User: The target is LeuD, the small subunit of 3-isopropylmalate dehydratase from Roseobacteraceae.

Target sequence: MQMEGRAFILGNDIANDGHLMALEFALSRESDPEILRHQIFKGLDEALADQLTPGDLIVTGRRFAQGNPHIQGFIGLQGARIGLLTESIPSSSYRLAINAGVPLLPSCPGLRAQTTQGDILRVDFETGSVLNVTSGEELNFAPIPVHARAIIMAGGWPPMFKARLKQQKQSRERNHSLDSNIKCNG

Starting minibinder sequence: PTEDEKQEARDSLKLMRQMMREYGAEYLSIAASLFLSKEYGFSDAGPDAPDGLAQVQRRLEEIINA

This is the structural model for those sequences.
Amino acid sequence: MQMEGRAFILGNDIANDGHLMALEFALSRESDPEILRHQIFKGLDEALADQLTPGDLIVTGRRFAQGNPHIQGFIGLQGARIGLLTESIPSSSYRLAINAGVPLLPSCPGLRAQTTQGDILRVDFETGSVLNVTSGEELNFAPIPVHARAIIMAGGWPPMFKARLKQQKQSRERNHSLDSNIKCNG
Amino acid sequence: PTEDEKQEARDSLKLMRQMMREYGAEYLSIAASLFLSKEYGFSDAGPDAPDGLAQVQRRLEEIINA
Repeated sequence: MQMEGRAFILGNDIANDGHLMALEFALSRESDPEILRHQIFKGLDEALADQLTPGDLIVTGRRFAQGNPHIQGFIGLQGARIGLLTESIPSSSYRLAINAGVPLLPSCPGLRAQTTQGDILRVDFETGSVLNVTSGEELNFAPIPVHARAIIMAGGWPPMFKARLKQQKQSRERNHSLDSNIKCNG
Repeated sequence: PTEDEKQEARDSLKLMRQMMREYGAEYLSIAASLFLSKEYGFSDAGPDAPDGLAQVQRRLEEIINA
């Protein structure tokens, strides 16, 4: 699973509520990625959401998306097709990113300091390799566990659950159909 | 609820328990709570509440046993 795009450099202690996503979207329980992708980071930089294109990478400092564990900001990041490279992220927000389907390297010490705004990064989320195509530097970080990557590859927890539920129902229906065919032939 | 709705609730509960074993309950609870609450229209816990997954499970059991 690879992405290549522009690095957008953000700081430490970005708040989940207010910086990444306005609280009103959590209160209304908004879940449409197409709506939310236009609202990411409005409390930090009103122009940022409009500048991002699929494949771009948000590079942050420590404690990204601190505070209450509202998922709407991560749904927005997924809707915008944005990857996330944090120096650190609280465990609750780590789980939100995975469940929303946001590609993530959660522990990237030194990356922000070695990246200039707009640098092109090539990231392999399976290996944790980050190549700065602009500078030629390469850094390596720990990837997230394989099961978490599987959730992200499915597009998040909801589409993975739906697909598995459909598969489970189809297996039950095939077994019932086989029993009916056996009775008709017997 | 209809028998089809009861069967869908049984399938959902079985799969949710299976995925909790595979991925860990804490890992799935927030997103699963949001998804299933919206699907089944629950009112008592927000999608980000710590007990959301337990409330989804309870509501599915109510549907099954109705």

All structures and binding effects here are computed rather than measured.

What does E22W do to the starting design, our baseline? The binder's E22, in helix 1, forms a salt bridge with target R164.

Expert: Predicted affinity is lower. W22 lies against R164, but a neutral ring probably cannot make up for the lost charge pairing. E22 stays.

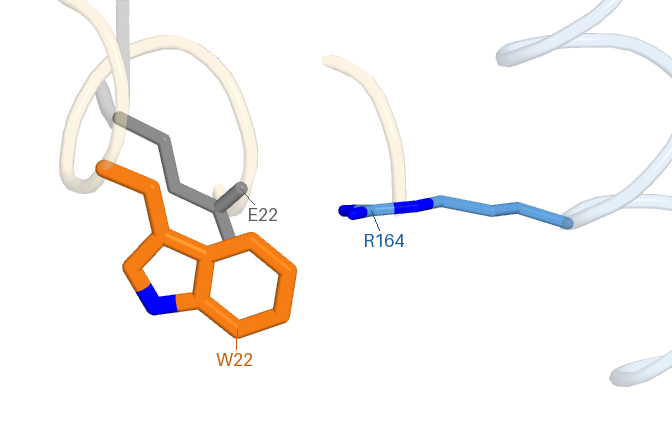
E22W beside target R164, with the old side chain in gray, the new one in orange and the target in blue. Only one of the repeated predictions is pictured each time, with dashes for its possible hydrogen bonds; some don't hold up in repeat predictions, and the text doesn't count them.

User: What about M16R/A32V? M16 in helix 1 grazes target F161, and A32 in helix 2 rests on target W157.

Expert: This variant comes out behind in the prediction and is dropped. It cannot be placed reliably on the target, so there are no contacts to explain the loss, and either mutation could be responsible.

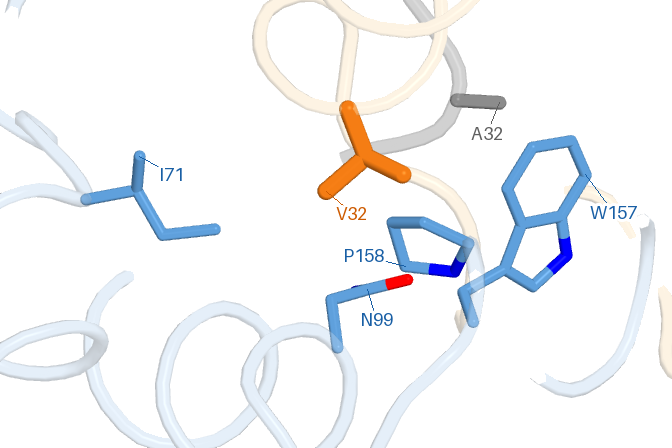
A32V with target I71, N99, W157 and P158.

User: And L15F/F35Y? L15 in helix 1 touches target F161, R164 and L165, while F35 in helix 2 meets target P158, F161 and K162.

Expert: It is a much poorer predicted binder, so the baseline holds. Its bound position is uncertain. Both side chains grow and might crowd the surface around F161, but their effects cannot be separated.

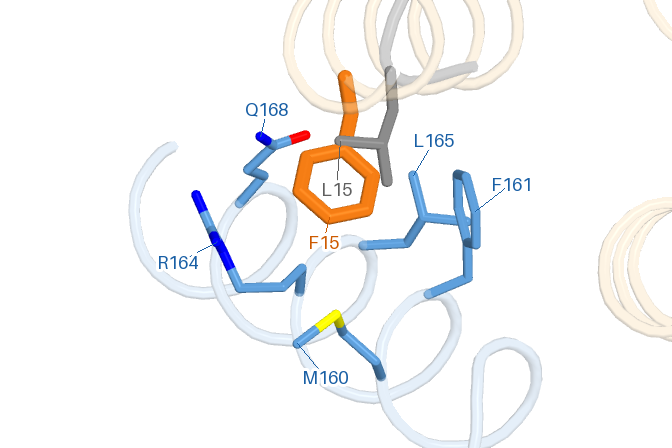
L15F with target M160, F161, R164, L165 and Q168.

User: How does Y27M fare? Y27 in helix 2 lies against target R95, I98 and A148, with a backbone hydrogen bond to target N99.

Expert: Predicted affinity is higher, and Y27M joins the baseline. M27 keeps the contacts with R95, I98 and N99 but leaves A148, while binder K38 gains a hydrogen bond to the backbone of target R29. A slim, flexible side chain may fit this patch more easily than a rigid ring.

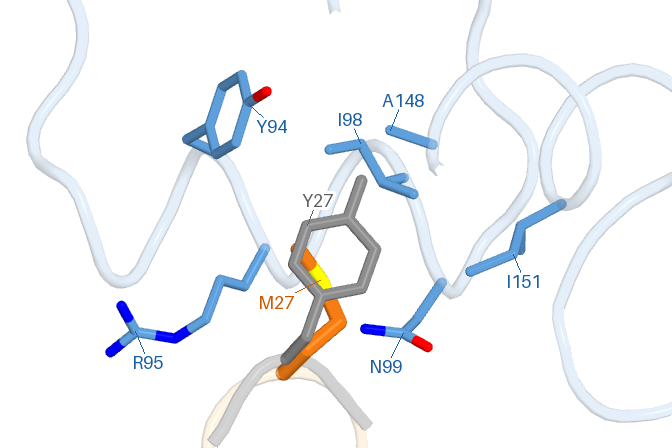
Y27M amid target residues including R95, I98, N99 and A148.

User: What happens with D11Q/K38D? D11 in helix 1 has a salt bridge to target R172 and a backbone hydrogen bond to target Q168. K38 in helix 2 hydrogen-bonds to the target's S31 and R29 backbone.

Expert: It scores far below the baseline and is set aside. Q11 only brushes target L165, Q168 and R172, and D38 pairs with target K162 instead. Binder E8 gains a salt bridge to target K169, but binder Q7 and I30 lose target R172 and P69, respectively. The new charge pairs apparently do not replace the original polar network, though neither mutation is tested alone.

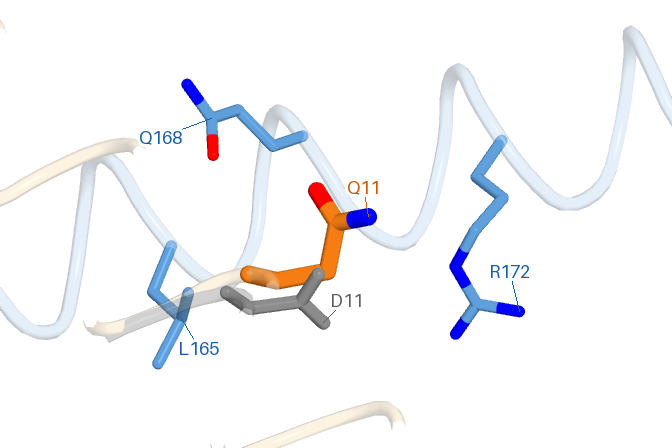
D11Q with target L165, Q168 and R172.

User: What does K14R do? K14 in helix 1 makes only glancing contact with target Q168.

Expert: Predicted affinity is about the same, and K14 stays. R14 is just as loosely engaged, which may be why exchanging positive side chains matters little. Binder D11 loses its backbone hydrogen bond to Q168, and binder M19 leaves target F161, without evident cost.

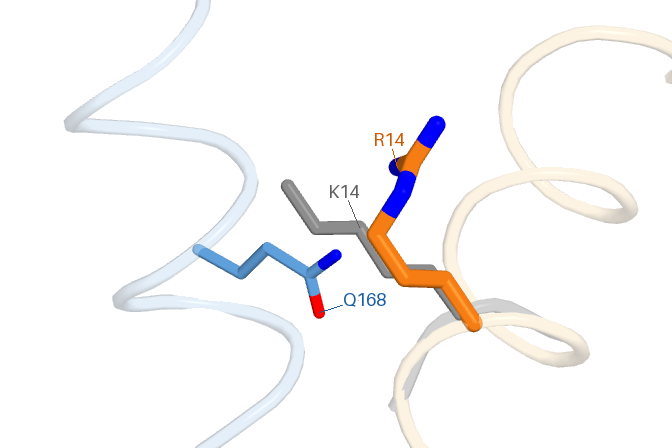
K14R near target Q168.

User: And Y23E? Y23 in helix 1 sits against target H147 and I151.

Expert: The variant is a poorer predicted binder, so Y23 remains. E23 reaches H147 but no longer I151. A broad aromatic ring probably covers that nonpolar side chain better than a carboxylate can.

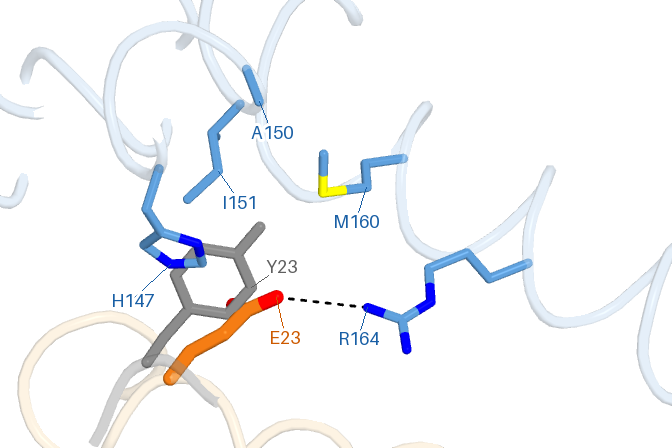
Y23E with target H147, A150, I151, M160 and R164.

User: How about A45I? A45 lies in a binder loop and has no lasting contact with the target.

Expert: It comes out far ahead in the prediction and becomes the baseline. I45 itself only skims target R29. Elsewhere, binder P47 gains contact with target A26 and binder M19 with target R164, while binder I30 loses target P69. The branched side chain may settle the loop in a useful shape, but the contacts do not fully explain so large a gain.

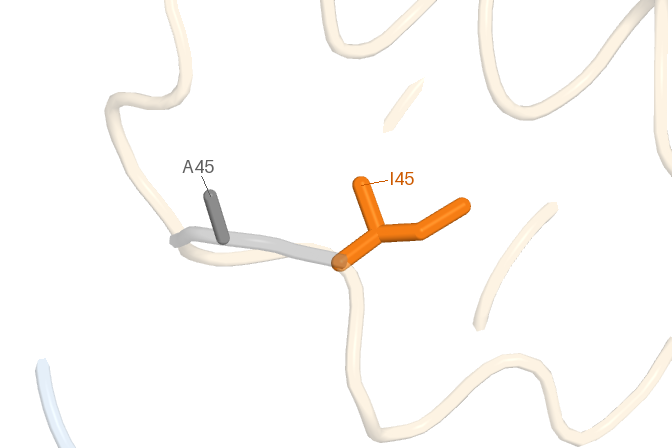
A45I, with no target residue close enough to be drawn.

User: What comes of M16L/F35H? M16 still grazes target F161, and F35 now touches target W157, P158, F161 and K162.

Expert: This variant scores above the baseline, and both mutations carry forward. L16 settles against W157, and H35 keeps W157, P158 and K162 while giving up F161. Binder S12 now meets F161, and binder Y23 hydrogen-bonds to the backbone of target H147. Leucine and the smaller ring may fit more snugly around the target's aromatic side chains, though neither can be credited alone.

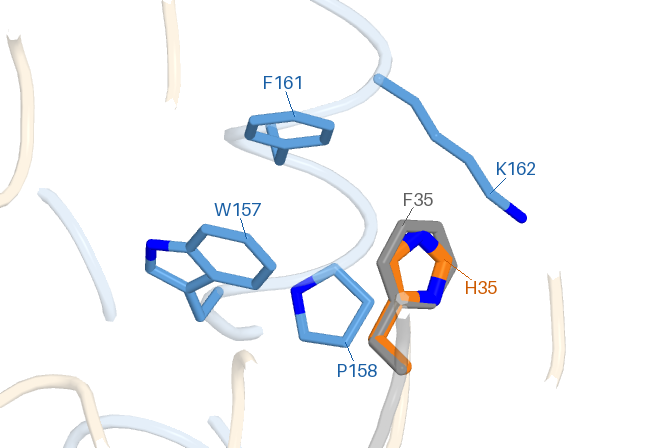
F35H with target W157, P158, F161 and K162.

User: What about A32W? The methyl group of binder A32 rests on target W157.

Expert: Predicted affinity is much lower, and A32 is retained. W32 touches target W157 and F161, but binder S12 loses F161, binder L36 loses W157, and binder Y23 loses its hydrogen bond to target H147. The large ring probably wedges the surfaces apart, making its own contact at its neighbors' expense.

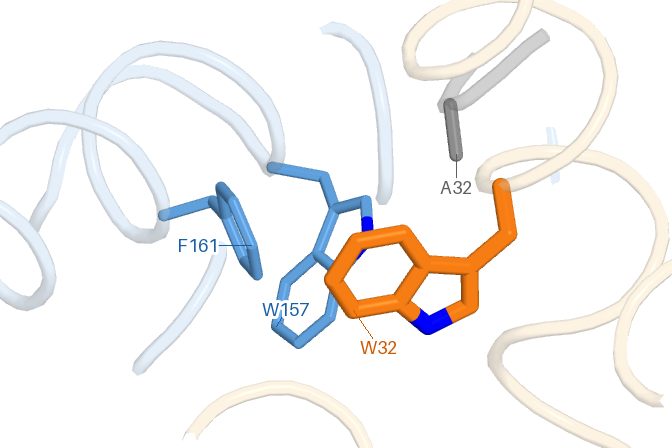
A32W with target W157 and F161.

User: And E26D? E26 in helix 2 lies along target R95, forming a salt bridge and a backbone hydrogen bond with it.

Expert: It scores about level with the baseline, which keeps E26. D26 retains only the backbone hydrogen bond, and binder P47 gains contact with target L27. This suggests the salt bridge is dispensable, perhaps because water competes for those charges.

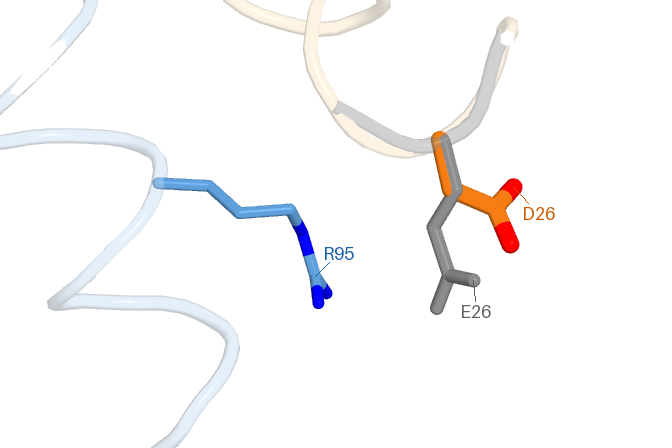
E26D beside target R95.

User: How does S43D compare? S43, in the binder's loop, makes a backbone hydrogen bond to target R29.

Expert: Predicted affinity is essentially unchanged, so S43 stays. D43 keeps that bond and adds a salt bridge with R29. The attraction may be offset by the cost of stripping water from the charged groups.

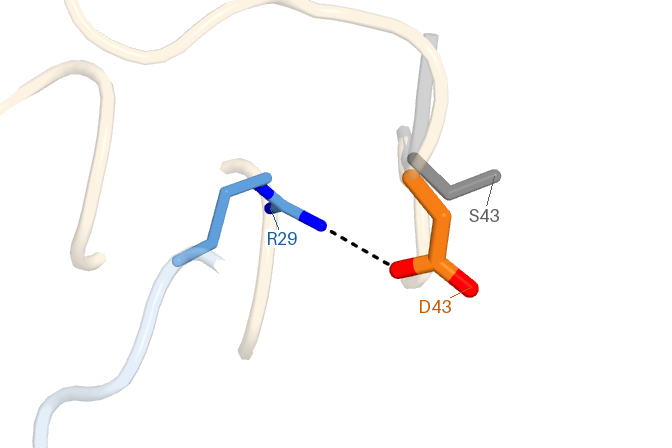
S43D beside target R29.

User: What does L28F/L34P do? Both sit in helix 2, with L28 against target W157 and L34 against target R29.

Expert: The pair comes out far behind in the prediction and is dropped. F28 still touches W157, but P34 has no stable target contact. Binder S37 and K38 lose their hydrogen bonds to R29. Binder Y23 loses its bond to target H147 while gaining contact with target M160, and binder M27 picks up target I98. Proline lacks the backbone NH a helix relies on, so distortion is plausible, though the bulkier F28 may contribute.

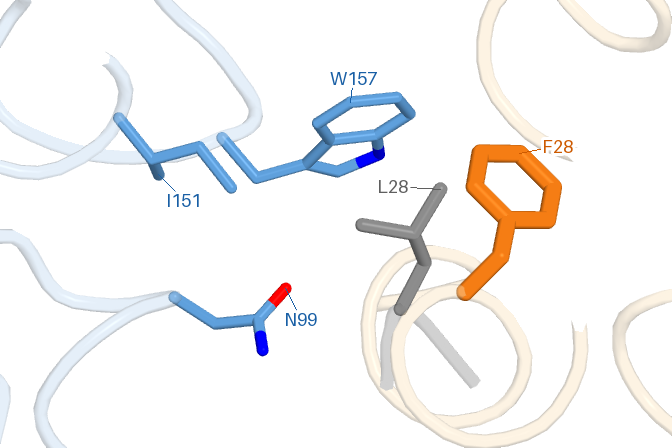
L28F with target N99, I151 and W157.

User: And Q7S/A32M? Q7 in helix 1 leans on target R172, and A32 on target W157.

Expert: It is a far poorer predicted binder, and neither mutation is kept. S7 falls out of contact, while M32 reaches target W157 and F161. Binder H35 and L36 lose W157, and binder Y23 loses its hydrogen bond to target H147. Binder I30 regains target P69 and binder I45 adds a backbone hydrogen bond to target R29, evidently to little avail. The resemblance to A32W suggests crowding, but Q7S may share the blame.

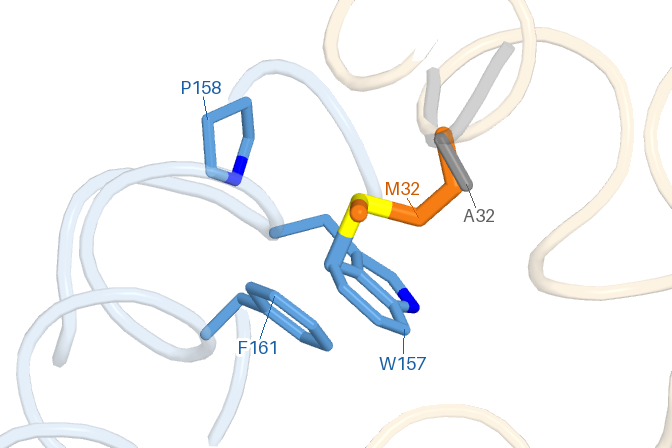
A32M with target W157, P158 and F161.

User: What about S43T, at the loop serine with the backbone hydrogen bond to target R29?

Expert: It comes out roughly even in the prediction, and the baseline stands. T43 makes the same bond. As with S43D, an interaction through the backbone seems to depend little on the side chain.

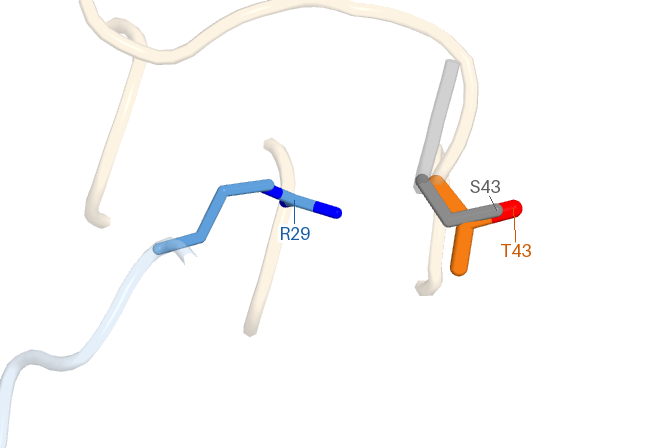
S43T beside target R29.

User: How does K14R fare on the current baseline, where K14 still just brushes target Q168?

Expert: Predicted affinity again hardly moves, so K14 remains. R14 stays at the fringe of Q168, and binder D11 once more loses its backbone hydrogen bond to that residue. Position 14 probably contributes little with either side chain.

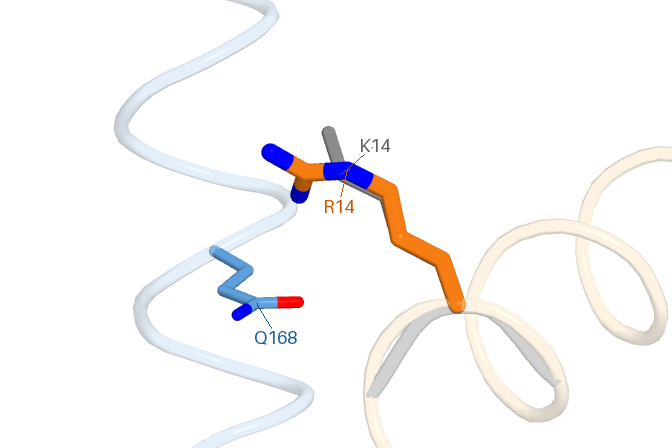
K14R near target Q168.

User: Which design ranks highest overall?

Expert: The one carrying M16L/Y27M/F35H/A45I. Its predicted affinity is far higher than the starting design's, and its interface is modelled with confidence.

Final sequence: PTEDEKQEARDSLKLLRQMMREYGAEMLSIAASLHLSKEYGFSDIGPDAPDGLAQVQRRLEEIINA

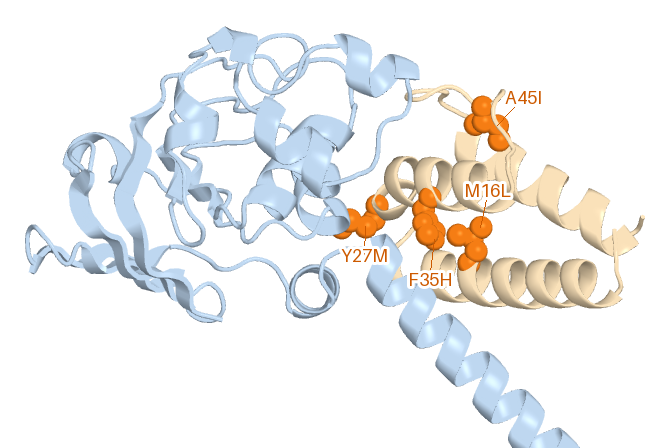
The whole final complex, with the target in pale blue, the binder in pale orange and the side chains that differ from the start as orange spheres.

User: What does this target want from a binder?

Expert: The predictions favor a close, mostly nonpolar fit around target W157 and F161, supplied by binder L15, L16, M19, L28, A32 and L36, along with S12 and H35. Position 32 does best as a small alanine, and L16 and H35 are supported only as a pair. Nearby, the binder benefits from an aromatic Y23 against target H147 and I151, and a flexible M27 by target R95 and N99. In the loop, isoleucine at 45 is strongly favored over alanine despite little direct contact.

Among polar contacts, the predictions favor an acidic binder E22 opposite target R164. On joint evidence, they also favor keeping binder D11 by target R172 and binder K38 by target R29 and S31. Binder positions 14, 26 and 43 tolerate the mutations tried without gaining from them.

The changes to avoid are bulk at binder position 32, tryptophan at 22 and glutamate at 23. Proline at 34, arginine at 16 and larger rings at 15, 28 or 35 are also suspect, although each appears only alongside another mutation.